# Minibinder mutations against an HxlR family transcriptional regulator

The starting design was a 71-residue helical minibinder that lay with its first helix against the target, a bacterial HxlR family transcriptional regulator.

Target sequence: MPKSYSCPVELTVDVVGGRWRTVLLAHLKEGVHRYGELRRLTPGISEKMLSQRLRELEADGLISRKDLGTVPPHVEYDLTDEGRSLTPVLQALYDWGVARAERTGVSIDVP

Starting design: SPEEEDEDRRVLALQFAILSAKALEQMGAPGLAREFARRAEEILDDPGLTGEEKYQKMVELAAEYFRRASQ

The two are predicted to dock like this:
Amino acid sequence: MPKSYSCPVELTVDVVGGRWRTVLLAHLKEGVHRYGELRRLTPGISEKMLSQRLRELEADGLISRKDLGTVPPHVEYDLTDEGRSLTPVLQALYDWGVARAERTGVSIDVP
Amino acid sequence: SPEEEDEDRRVLALQFAILSAKALEQMGAPGLAREFARRAEEILDDPGLTGEEKYQKMVELAAEYFRRASQ
């Protein structure tokens, strides 16, 4: 994966893009914090993939993970300040999706 | 898997196109943004292109439009 970019949009996409990372960031922005809820809201993702995508977002400094130390285990995720700064990016993707669904008649099934 | 990687690259191409059109609007070039978006959709809808090819062509297309917007 290249570490130099031809434009800033390419950098943005490298950090937050892909099938799953963007959706996970959106759920966290809306206040979903628990692993089980994130999994339920991303149908089709495997547990291995969900865990890996969360680790990537954490490694990039966009989310933090807090193990509350309870029995049974209770782990929560939250956006960091840098993760929250992505709000306009997430909004742009969301707005485009809404407009396209209206134009094409595609239904959006909220899990 | 190769299929998951290709789907991921296709999604990246889509996201890159959306954000590039937004950036063009923010640069004060909404006409260029609309033209870019139309051509971007042609790339995304081309069944003969892999996800990687879509992404690379999208990066090249955006570079053309960013240059025009900055003149």

Binder Asp8, Val11, Leu12 and Gln15 met the target's Gly17–Arg19 loop, while binder Leu14, Phe16, Ile18 and Leu19 covered largely hydrophobic surface nearby. All structures and outcomes here were computed, and none was tested experimentally.

Each candidate was compared with the template, the best design up to that point. Residues belong to the binder unless assigned to the target.

## V11T, I18F and D45W

V11T, I18F and D45W were predicted to be strongly deleterious. No reliable pose emerged, leaving the cause unclear. Val11 had rested on the target loop and Ile18 on target Leu93 and Trp96, while Asp45 was peripheral.

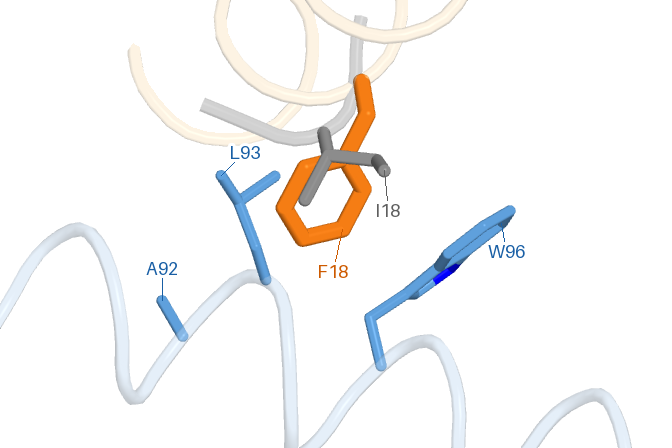
I18F near target Leu93 and Trp96, with the old side chain gray, the new one orange and target residues blue. Throughout, dashed lines are the polar contacts of just the one model drawn; the text follows the consensus of the predictions, so the two can differ.

## D8E and L12M

With D8E and L12M, the modelled interface improved, and this became the template. Glu8 kept the hydrogen bond to target Arg19's backbone, adding packing on target Gly18 and a salt bridge to target Arg53, plausibly through its longer reach. Met12 retained only target Val13, and Glu41 lost its salt bridge to target Arg100.

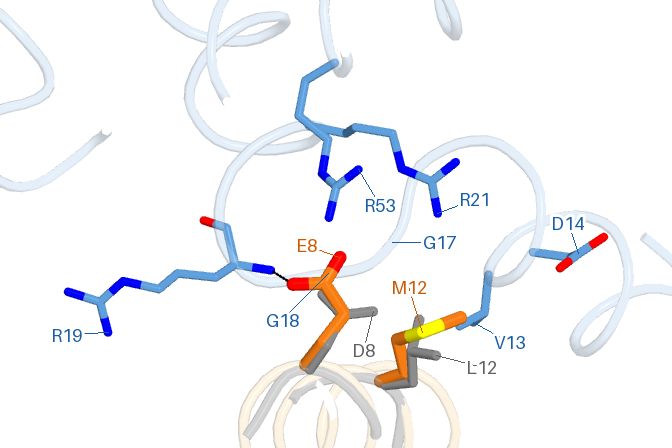
D8E and L12M with target Val13, Gly18, Arg19 and Arg53.

## E4Q and M12Y

E4Q and M12Y were expected to hurt. Tyr12 gained the target's loop glycines and a hydrogen bond to target Arg21, but Tyr55 left target Val13, and Gln4 lost a marginal contact with target Met49. The added contacts brought no net benefit.

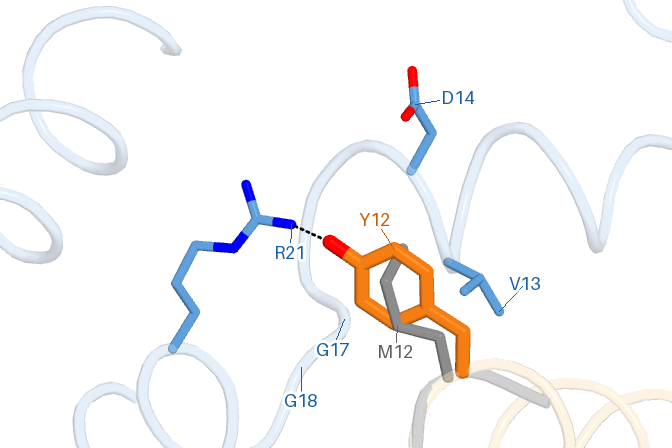
M12Y beside target Val13, Gly17, Gly18 and Arg21.

## E8Y, L14V and K22R

The modelled interface deteriorated sharply with E8Y, L14V and K22R. Tyr8 traded the salt bridge and backbone hydrogen bond for a bond to target Arg21, and the shorter Val14 lost target Trp96. Arg22 settled against target Ala92, apparently too little compensation.

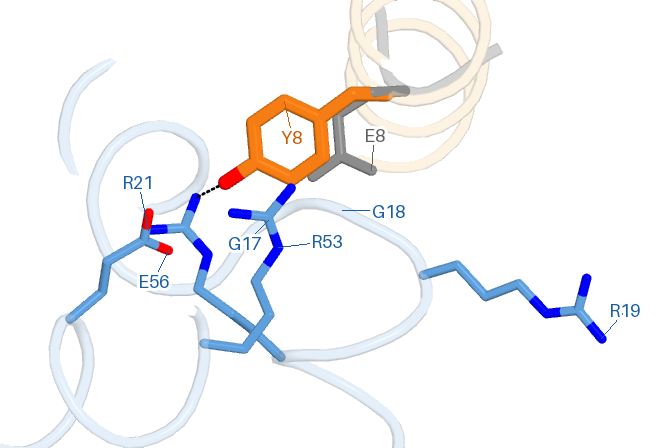
E8Y near target Gly18, Arg21 and Arg53.

## V11L, M12N and L19Q

V11L, M12N and L19Q were predicted to destabilize the complex severely, and its pose was uncertain. Val11 had touched target Gly18. Asn12 and Gln19 put polar amides where hydrophobic side chains had covered target Val13, Val89 and Leu93, a possible cause.

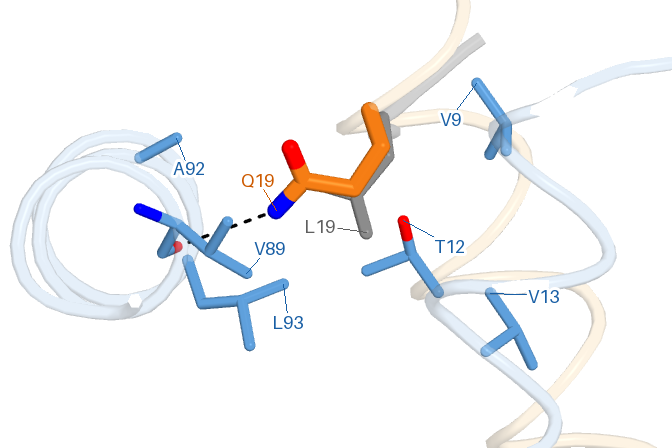
L19Q among target Val9, Val89 and Leu93.

## Q15L, L19H and Y55I

Q15L, L19H and Y55I were expected to hurt greatly, and no convincing placement was found. Leucine could not reproduce Gln15's hydrogen bonds to target Gly18 and Thr22. The other mutations altered hydrophobic packing at Leu19 and removed Tyr55's ring from target Glu10 and Val13.

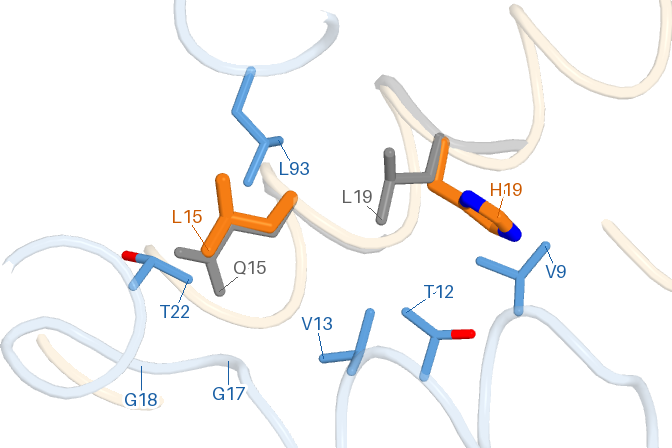
Q15L and L19H, overlaid on the earlier design's pose, near target Gly18, Thr22 and Leu93.

## E8L and Y55N

A large deterioration of the modelled interface followed E8L and Y55N. Leu8, lacking a carboxylate, only grazed target Gly18, and Asn55 lost target Glu10 and Val13. Glu41 regained its salt bridge to target Arg100 without rescuing the candidate.

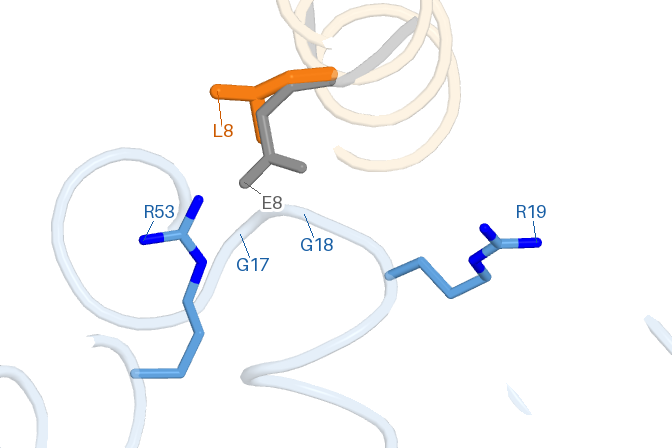
E8L beside target Gly18, Arg19 and Arg53.

## E8V and F66Q

E8V and F66Q were predicted to be highly deleterious. Val8 lost both polar interactions of the glutamate. Position 66 touched the target only lightly before and after, suggesting that position 8 mattered more, although neither mutation was tested alone.

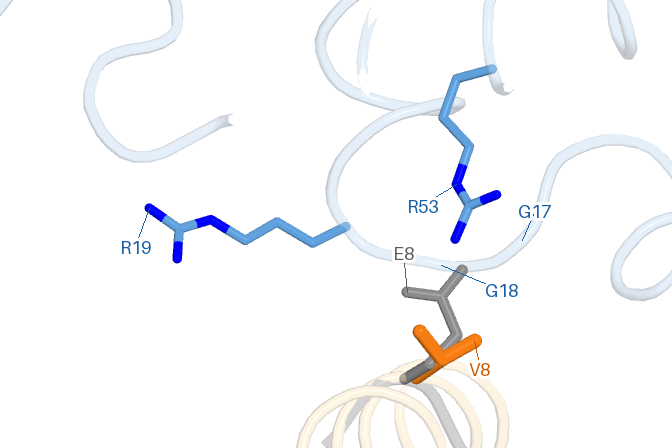
E8V near target Gly18, Arg19 and Arg53.

## F16R, L19F and V59A

F16R, L19F and V59A were expected to hurt badly, and yielded no trustworthy pose. Arg16 introduced charge where phenylalanine had covered target Cys7, Val9, Glu10 and Val13. Phe19 added bulk, and Ala59 shortened a side chain that had met target Glu10. Any could have contributed.

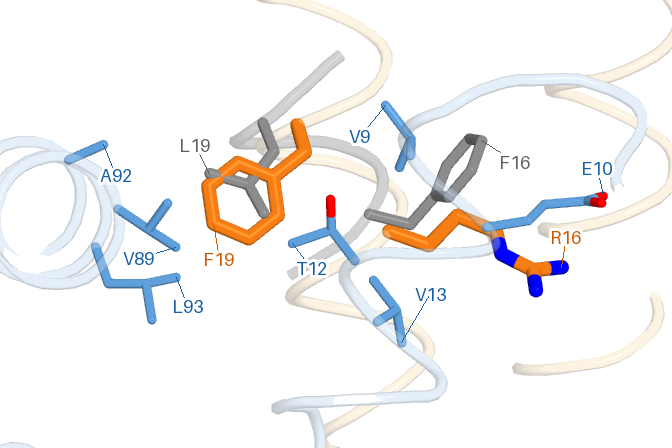
F16R and L19F near target Val9, Glu10, Val13 and Leu93.

## E8W and F16H

Substantial destabilization was predicted for E8W and F16H. Trp8 packed against target Trp20, Met49 and Arg53 but gave up the glutamate's polar interactions. His16 lost target Cys7 and probably suited the neighboring target valines less well.

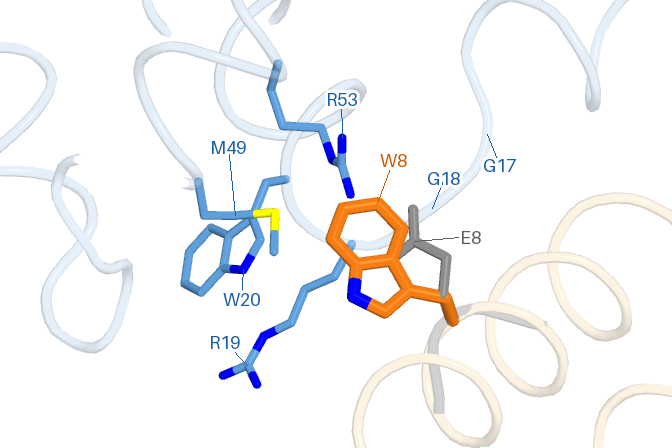
E8W with target Trp20, Met49 and Arg53.

## E7A, E8R and Q15M

E7A, E8R and Q15M were predicted to be severely deleterious, leaving the pose unresolved. Ala7 removed the charge paired with target Arg19, Arg8 likely faced repulsion from target Arg53, and Met15 lacked glutamine's hydrogen-bonding amide.

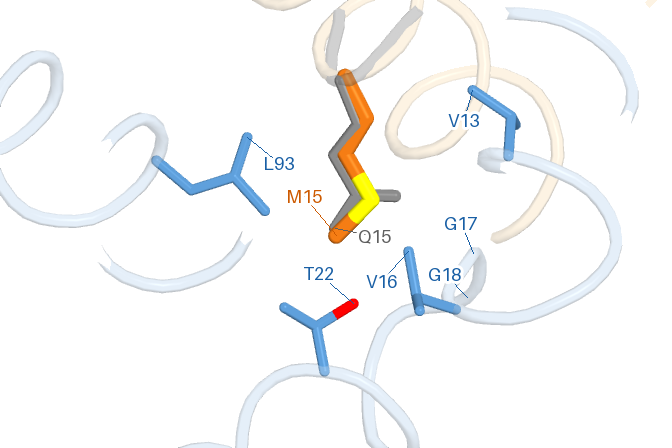
Q15M near target Gly17, Gly18, Thr22 and Leu93.

## V11W, F16M and G31E

V11W, F16M and G31E were predicted to be beneficial and were carried into the template. Trp11 extended packing from target Gly18 to Arg19, whose long side chain can suit an aromatic face. Met16 lost target Cys7 but kept Val9, Glu10 and Val13, and Met12 gained target Gly17. Glu31 stayed off the interface.

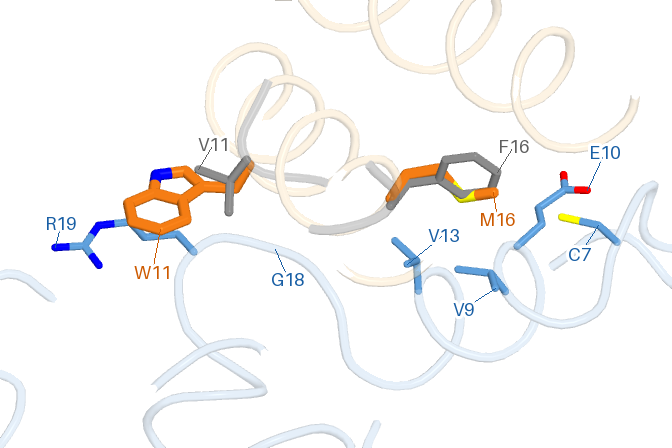
V11W and F16M against target Val9, Val13, Gly18 and Arg19.

## W11L, Q15E and A63W

The modelled interface deteriorated with W11L, Q15E and A63W. Leu11 lost target Arg19, and Met12 lost target Gly17. Glu15 kept the backbone hydrogen bond and added target Val13, but placing charge against hydrophobic surface may have been costly. Trp63 packed more firmly on target Ser6.

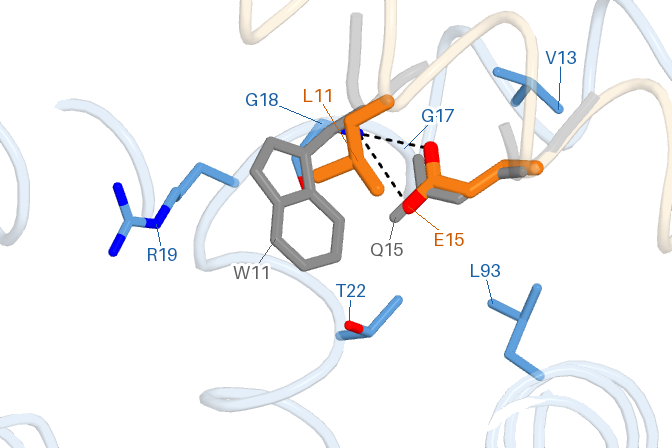
W11L and Q15E near target Val13, Gly18, Arg19 and Leu93.

## E8Q and I18Y

E8Q and I18Y were expected to hurt considerably. Neutral Gln8 hydrogen-bonded to the target loop's backbone but lost the salt bridge to target Arg53, which Glu5 took up. Tyr18 kept target Trp96 but lost Leu93, and Leu19 left target Val89, suggesting that the ring disturbed local packing.

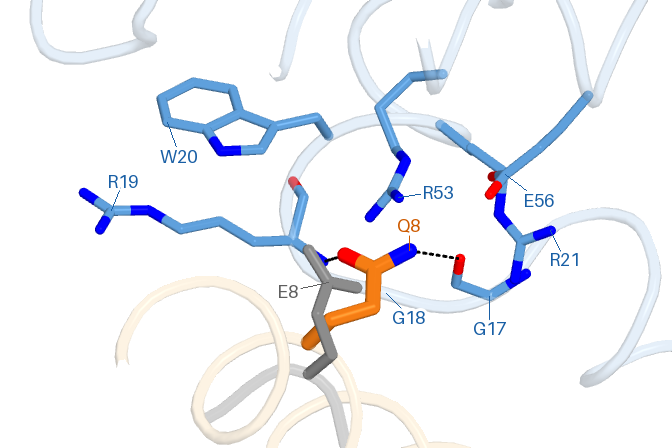
E8Q with target Gly17, Arg19 and Arg53.

## L19F and F66M

L19F and F66M were predicted to destabilize the complex markedly. Phe19 added target Val13 and Ala92, yet Gln15 lost target Leu93, perhaps through crowding. Met66 only brushed target Cys7 and Val9, which phenylalanine had covered in this template.

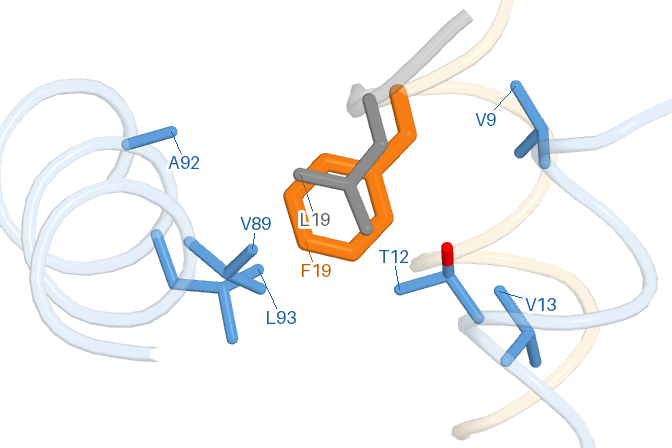
L19F among target Val13, Val89, Ala92 and Leu93.

## E4D, M58L and F66W

E4D, M58L and F66W were expected to help and were retained. Trp66 kept target Cys7 and exchanged Val9 for Pro8, a favorable partner for aromatic rings. Asp4 loosened contact with target Met49, and position 58 remained off the interface. Trp66 was the likeliest contributor, though it was not isolated.

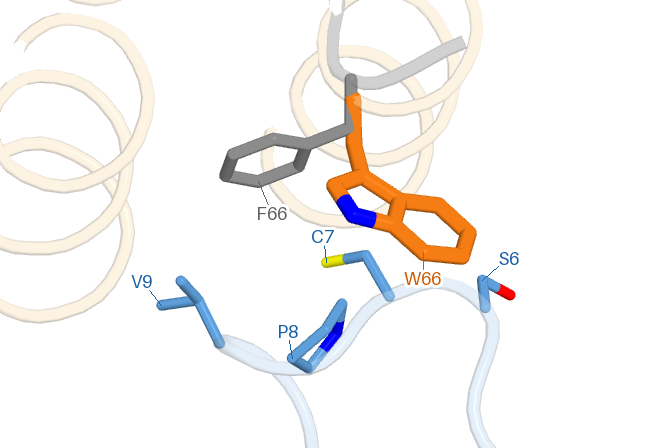
F66W beside target Cys7, Pro8 and Val9.

## The final design and the target's preferences

This last candidate was the best overall, with a confidently modelled interface predicted to be far better than the starting one. It carried E4D, D8E, V11W, L12M, F16M, G31E, M58L and F66W.

Final design: SPEDEDEERRWMALQMAILSAKALEQMGAPELAREFARRAEEILDDPGLTGEEKYQKLVELAAEYWRRASQ

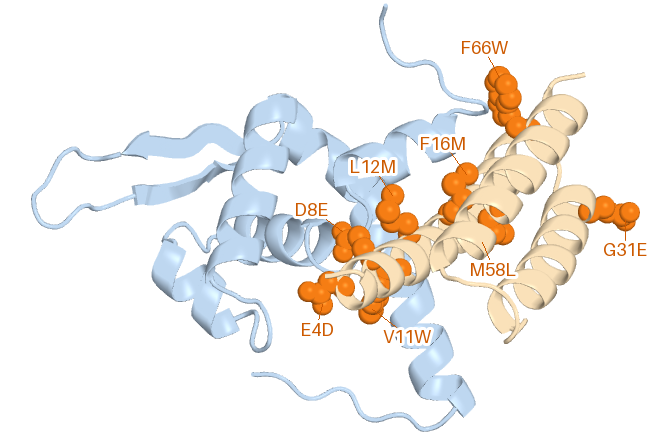
The final complex, with the target pale blue, the binder pale orange and side chains changed from the start as orange spheres.

Because mutations came in groups, individual preferences remained inferences. Around the target loop, the predictions favored Glu7 and Glu8 opposite target Arg19 and Arg53, Trp11 over target Gly18 and Arg19, and a neutral, hydrogen-bonding Gln15. On the hydrophobic surface, they favored Met12 and Met16 over target Val13, and aliphatic Leu14, Ile18 and Leu19 against target Val89, Leu93 and Trp96. The third helix added Tyr55, Val59, Ala63 and Trp66 along the target's Ser6–Val13 stretch.

The predictions argued against losing the negative charge at position 8, replacing Gln15, putting polar residues at 12, 16 or 19, or placing aromatic rings at 18 or 19.